The binder covered a largely helical surface of PurS, a subunit of bacterial phosphoribosylformylglycinamidine synthase. Proline, alanine and leucine side chains made much of this surface nonpolar, while an adjoining loop offered backbone groups and nearby strands supplied charged residues.

Target sequence: MKVTVNVFLKNGVLDPAGKATEHALKSLGFSGVNGVRIGKQIILNLSDNSSDEDIKTMCEELLANTVIEDYEIIKG

Starting minibinder, 75 residues: RKSVRFFHIYRDASTFNGAVNLVLASGNASDDLREAVADFQEAFDDFFDAFLAGDEDEDLADELDDRHQDVLDLL

A model of the two together, with the target as the first chain:
């Protein structure tokens, strides 16, 4: 089965890659850019007997750094 | 755990590497910024090679963090 995990920084956490991306956009003339946030989309191909509890454990133990990130799980 | 911490270091550095490539592609980066990016990318390559070999090398992680901060300071 396909499971999508979107991982993103909590509000207020500095995003260095977002800052670099903002710098690049402004250098190309997009002066109206007032912040960039970059998340990660992790697409899992799991066996059909994978539980919701296992998927949550994957996120909590590895896929997200839960000190600074939140995540959402989308099945299908 | 140390292995999870090194995975997060790798993932964050890999993401930043993609973003600084956009800075280079913009064509307007200063010489100082270009040099800092090159130094970061060298440190990232060294860290990545060690990480794939299973070596959780704190000195390479520290160097990578320092070069990451050097680029960030110029943005």
């Amino acid at each position: 089965m396909k499971v999508t995990v979107n991982v993103f920084l909590k509000n207020g956490v500095l995003d260095p890659a977002g800052k670099a991306t903002e710098h690049a956009l402004k250098s190309l003339g997009f002066s109206g850019v007032n912040g960039v946030r970059i998340g990660k989309q992790i697409i899992l191909n799991l066996s059909d007997n994978s539980s919701d509890e296992d998927i949550k454990t994957m996120c909590e133990e590895l896929l997200a750094n839960t000190v600074i990130e939140d995540y959402e799980i989308i099945k299908g | 755990r140390k292995s999870v911490r090194f995975f997060h270091i790798y993932r964050d550095a890999s993401t930043f590497n993609g973003a600084v490539n956009l800075v280079l592609a913009s064509g307007n980066a200063s010489d100082d910024l270009r040099e800092a990016v090159a130094d970061f990318q060298e440190a990232f390559d060294d860290f990545f090679d060690a990480f794939l070999a299973g070596d959780e090398d704190e000195d390479l992680a520290d160097e990578l963090d320092d070069r990451h901060q050097d680029v960030l300071d110029l943005l």

At the start, the binder's first helix ran from the target loop around L62, past K40 and E69, and along the target helix spanning P16 to L28. The binder's third helix and C-terminal residue met that same target helix. All structures and outcomes described here were computed, and no binding was measured.

## Candidate 1: N28->K

The edit N28->K, in the loop after the binder's first helix, left predicted affinity about the same. Asparagine had hydrogen-bonded to the backbone of target S27, whereas lysine simply rested against that residue, suggesting that the bond was dispensable. The starting design remained the current lead.

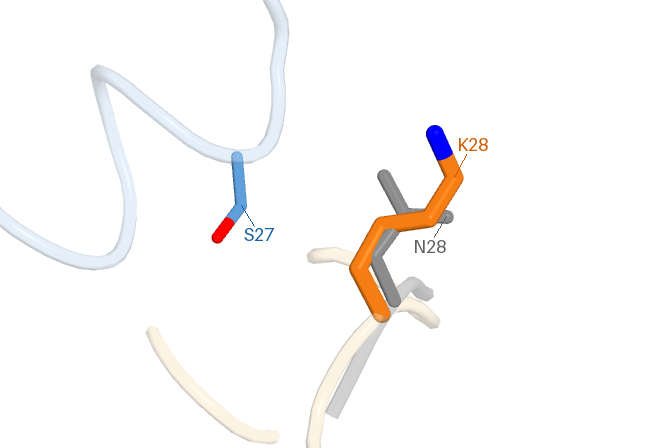
N28->K beside target S27, with the old side chain in gray, the new one in orange and the target residue in blue. Here and below, any dashes link polar atoms that lie close in one sampled model; the text follows the consensus of the predictions, so the two can differ.

## Candidate 2: S26->Y

S26->Y, at the end of the first helix, was predicted to be tolerated, without benefit, and was not kept. Both side chains touched target L28. Binder V23 gained contact with target H23, and the backbone of binder G27 formed hydrogen bonds to target H23 and S27, but binder N28 lost its bond to S27.

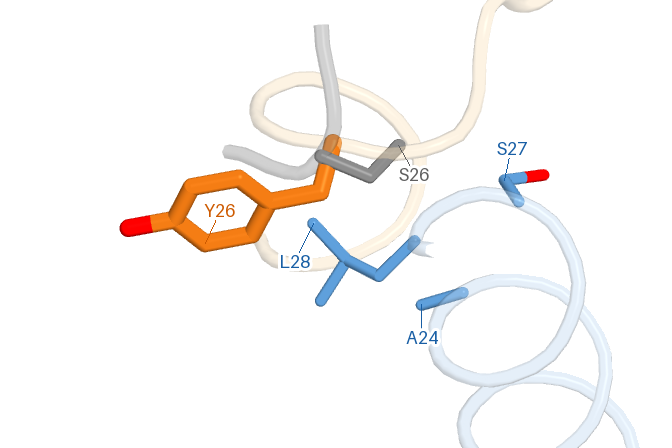
S26->Y with target A24, S27 and L28.

## Candidate 3: F7->Y

The predicted effect of F7->Y in the first helix was neutral, and F7 was retained. Either ring lay against target L62, so the added hydroxyl appeared to offer nothing to this nonpolar contact.

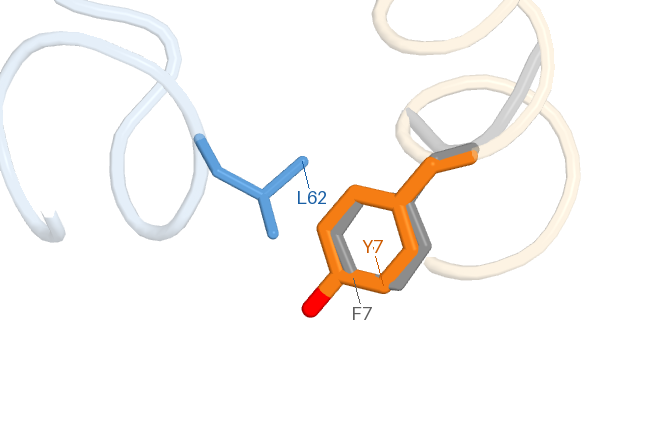
F7->Y beside target L62.

## Candidate 4: V4->P and L72->M

Combining V4->P in the first helix with L72->M in the third made little predicted difference, and the current lead stood. Proline kept valine's contact with target L62, and methionine kept leucine's contacts with target P16 and K19, consistent with one nonpolar side chain standing in for another.

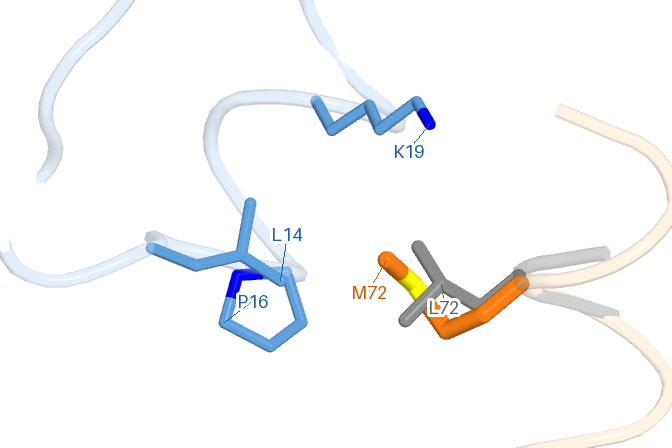
L72->M with target L14, P16 and K19.

## Candidate 5: V4->M

V4->M alone gave a poorer predicted binder and was dropped. Valine had sat against target L62; with methionine, the binder could not be placed reliably. Since proline had been tolerated, this position may suit a compact side chain better than a long, flexible one.

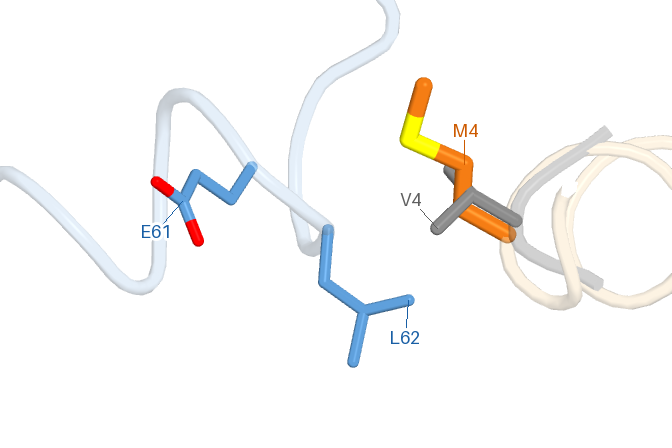
V4->M near target E61 and L62.

## Candidate 6: R11->N and L75->Y

Predicted affinity fell with R11->N and L75->Y, and neither was kept. In the first helix, R11 had formed a salt bridge with target E69 and a hydrogen bond to the backbone of target L63, while lying against target K40 despite their like charges. The binder's terminal L75 had touched target K19, A20 and H23. Short, neutral asparagine could not supply that salt bridge, but the new binding arrangement was uncertain, and either edit could have been responsible.

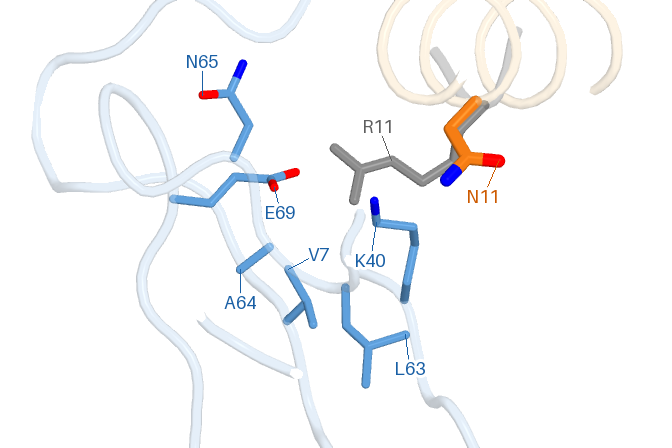
R11->N among target residues including K40, L63 and E69.

## Candidate 7: F7->Q, F16->L, N28->L and L75->V

Together, F7->Q, F16->L, N28->L and L75->V were predicted to be severely damaging and were discarded. The set removed the first-helix rings that had met target L62 (binder F7) and target P16 and A17 (binder F16). Lost nonpolar coverage was a plausible cause, although no dependable complex emerged and no edit was isolated.

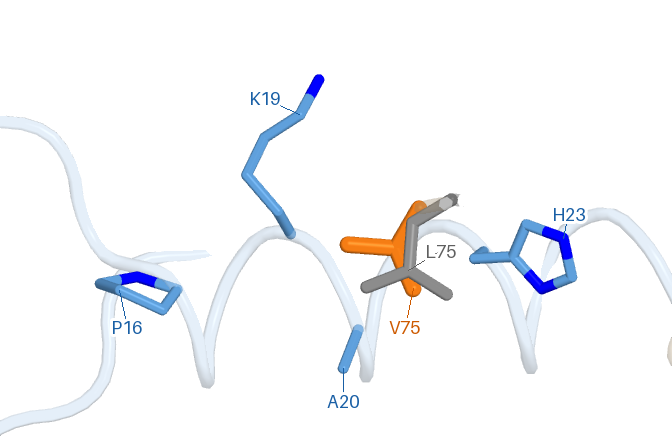
L75->V with target P16, K19, A20 and H23.

## Candidate 8: S26->T and F48->K

S26->T with F48->K gave a better predicted binder, which became the current lead. Threonine kept serine's contact with target L28 and also reached target A24, as might be expected from an extra methyl group beside nonpolar residues. Position 48, in the binder's second helix, made no steady target contact before or after. The threonine offered the more visible explanation, but the two contributions were not separated.

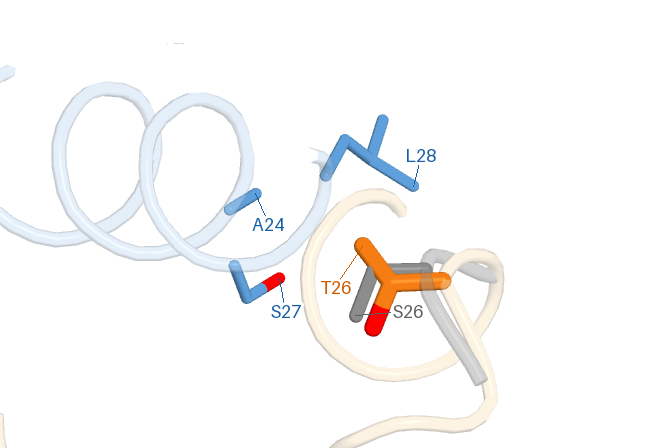
S26->T with target A24, S27 and L28.

## Candidate 9: H8->L and L75->Q

The predicted effect of H8->L with L75->Q was strongly negative, so the current lead stood. H8, in the first helix, had hydrogen-bonded to the backbone of target L62 and touched target N65. A leucine side chain could not form that bond, and glutamine made the binder's terminal contact more polar. Either might have mattered, but the binder's placement was too uncertain to tell.

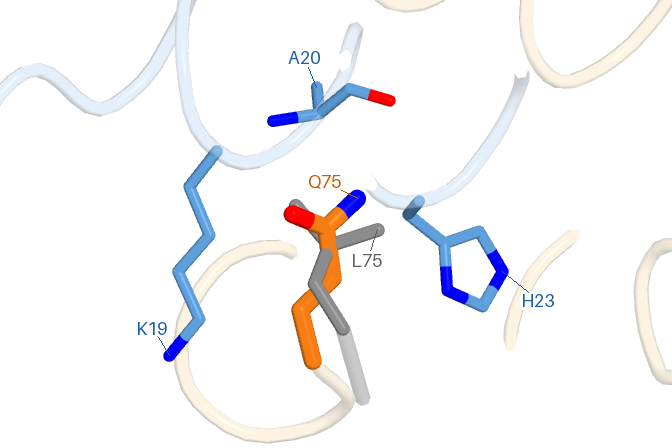
L75->Q with target K19, A20 and H23.

## Candidate 10: H68->Q

Predicted affinity rose with H68->Q in the third helix, and this candidate became the current lead. Histidine had rested against target P16, whereas glutamine only grazed it. The contacts did not explain the gain.

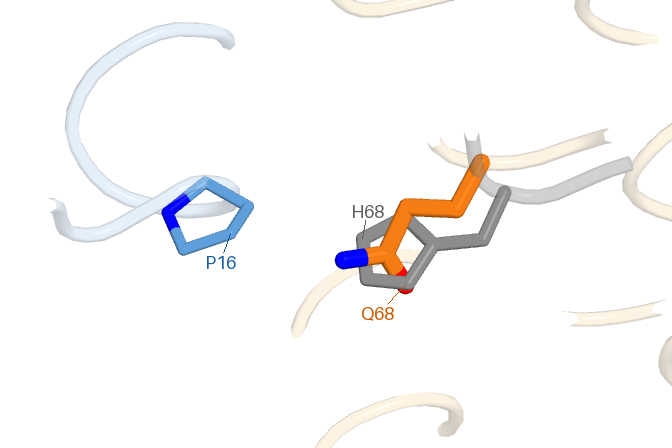
H68->Q beside target P16.

## Candidate 11: Q68->V and L75->V

Q68->V and L75->V were predicted to be tolerated as a pair, but brought no gain and were not kept. V68 made fuller contact with target P16, and binder F16 regained contact with target A17. The shorter V75 still met target K19 and H23 but lost A20, so gains and losses may have cancelled.

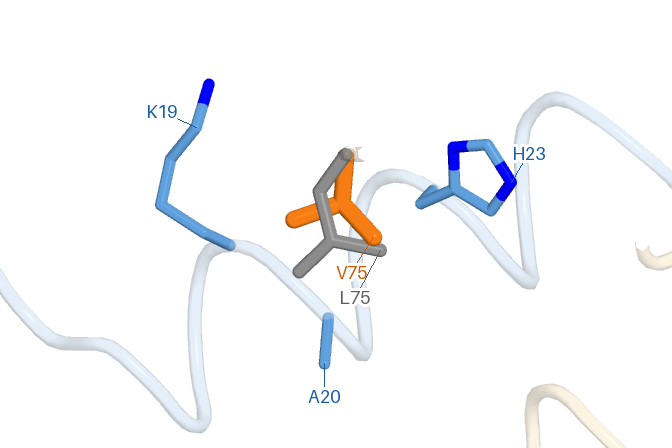
L75->V with target K19, A20 and H23.

## Candidate 12: V20->I and V23->S

The first-helix edits V20->I and V23->S produced a much poorer predicted binder and were dropped. Isoleucine lay against target A20, which V20 had only brushed, and binder F16 also reached A20. V23 had covered target A20 and H23; serine instead hydrogen-bonded to the A20 backbone and to H23, and touched target A24. These bonds may not have repaid the cost of burying a polar group, although crowding by isoleucine was also possible.

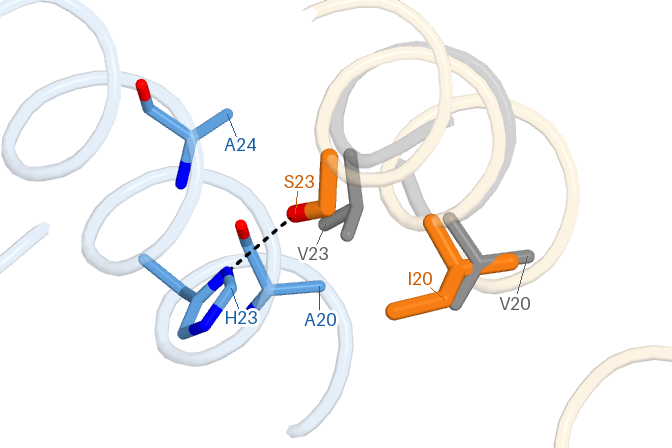
V23->S and V20->I with target A20, H23 and A24.

## Candidate 13: R11->H, F16->M, L22->M and L75->H

Predicted affinity fell sharply with R11->H, F16->M, L22->M and L75->H, and none was carried forward. The edits replaced the arginine paired with target E69, the ring against target P16, the terminal leucine, and a first-helix leucine that skimmed target T21 and A24. With so many changes and no trustworthy model of the complex, the loss could not be assigned.

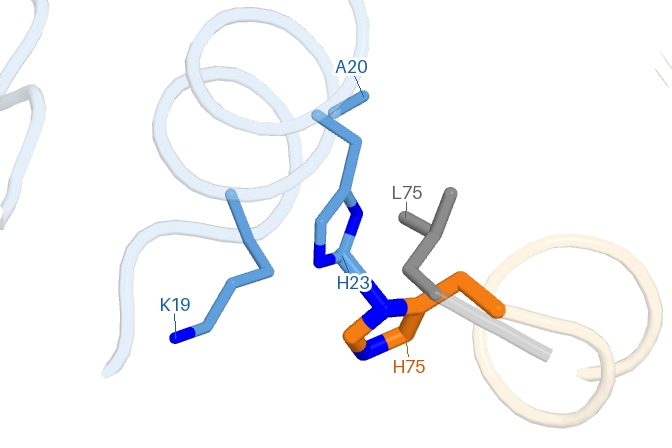
L75->H with target K19, A20 and H23.

## Candidate 14: A19->M and L72->A

A19->M with L72->A was predicted to be highly damaging, and both were discarded. At binder position 19, in the first helix, methionine touched target A17 just as alanine had. At position 72, alanine lost leucine's contacts with target P16 and K19. Because methionine had been tolerated at 72, a need for bulk there seemed plausible, though the larger residue at 19 could also have contributed.

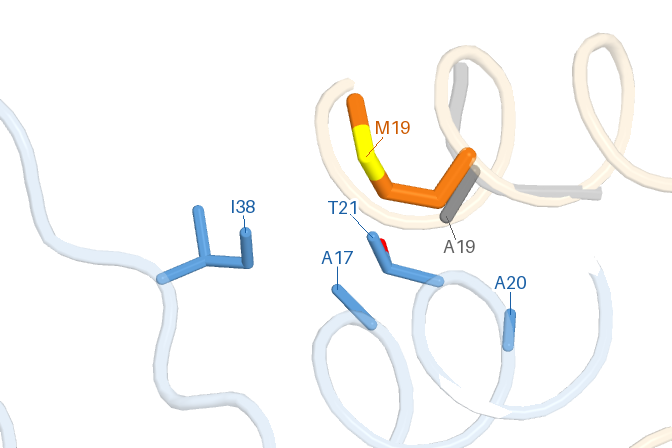
A19->M with target A17, A20, T21 and I38.

## Candidate 15: S14->D, V20->L, N28->K and E56->D

The predicted effect of S14->D, V20->L, N28->K and E56->D was positive, and all four entered the current lead. Binder positions 14 and 56 had no steady target contact in either form, and L20, like valine, only brushed target A20. K28 again traded a hydrogen bond for simple contact with target S27, a neutral change when tried alone. Elsewhere, binder F16, T26 and Q68 gained contact with target A20, S27 and P16, respectively. This suggested closer seating of the binder, attributable to no single edit.

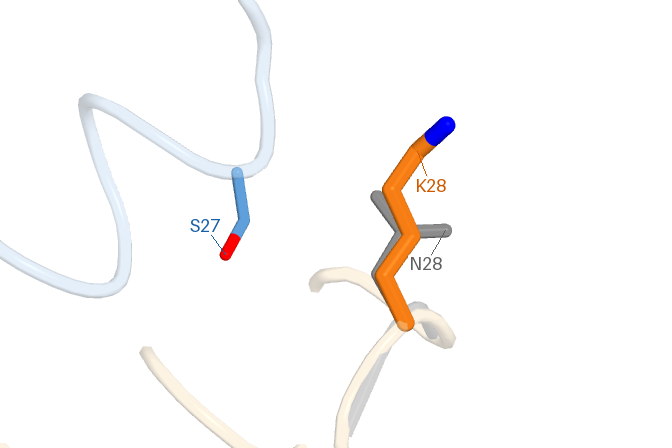
N28->K beside target S27.

## Candidate 16: H8->M

With H8->M, predicted affinity fell steeply, so histidine was retained. Methionine lay against target L62, A64 and N65 but lacked histidine's hydrogen bond to the L62 backbone, and binder F16 lost contact with target A20. Nonpolar contact apparently could not replace that bond, an inference consistent with the earlier candidate containing H8->L.

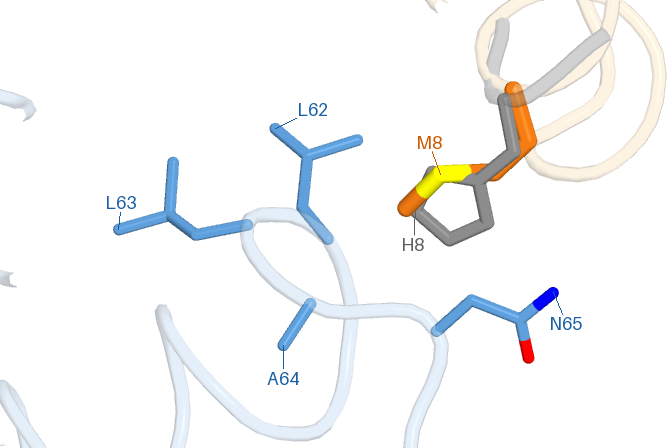
H8->M with target L62, L63, A64 and N65.

## The final design

Candidate 15 was the best overall and a far better predicted binder than the starting design. It carried S14->D, V20->L, S26->T, N28->K, F48->K, E56->D and H68->Q.

Final sequence: RKSVRFFHIYRDADTFNGALNLVLATGKASDDLREAVADFQEAFDDFKDAFLAGDDDEDLADELDDRQQDVLDLL

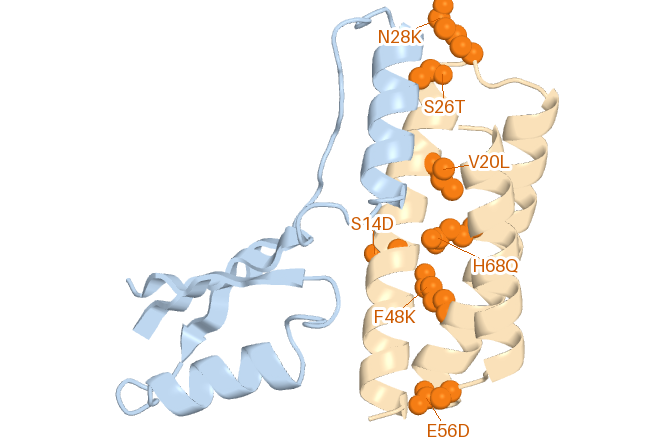
The final complex, with the target in pale blue, the binder in pale orange and side chains that differ from the start as orange spheres.

## What the predictions favored

At the target loop around L62, the predictions favored polar anchors beside nonpolar contacts. The clearest case was binder H8, hydrogen-bonded to the target backbone. Binder R11 bridged the target L63 backbone and E69, though it was only edited alongside other positions, and the unedited T15 hydrogen-bonded to target K40. Against target L62, a compact residue suited binder position 4 and either aromatic ring tried suited position 7.

Along the target helix, the predictions favored nonpolar coverage from binder F16, A19, V23, a bulky residue at 72 and an aliphatic one at 75, with T26 and Q68 at the edges. Most of these preferences were inferred from combined edits. Positions 26, 28 and 68 accepted varied side chains. The changes to avoid were methionine at 4 or 8 and, less certainly, replacing R11 or F16, shrinking 72 while enlarging 19, or putting polar residues at 23 or 75.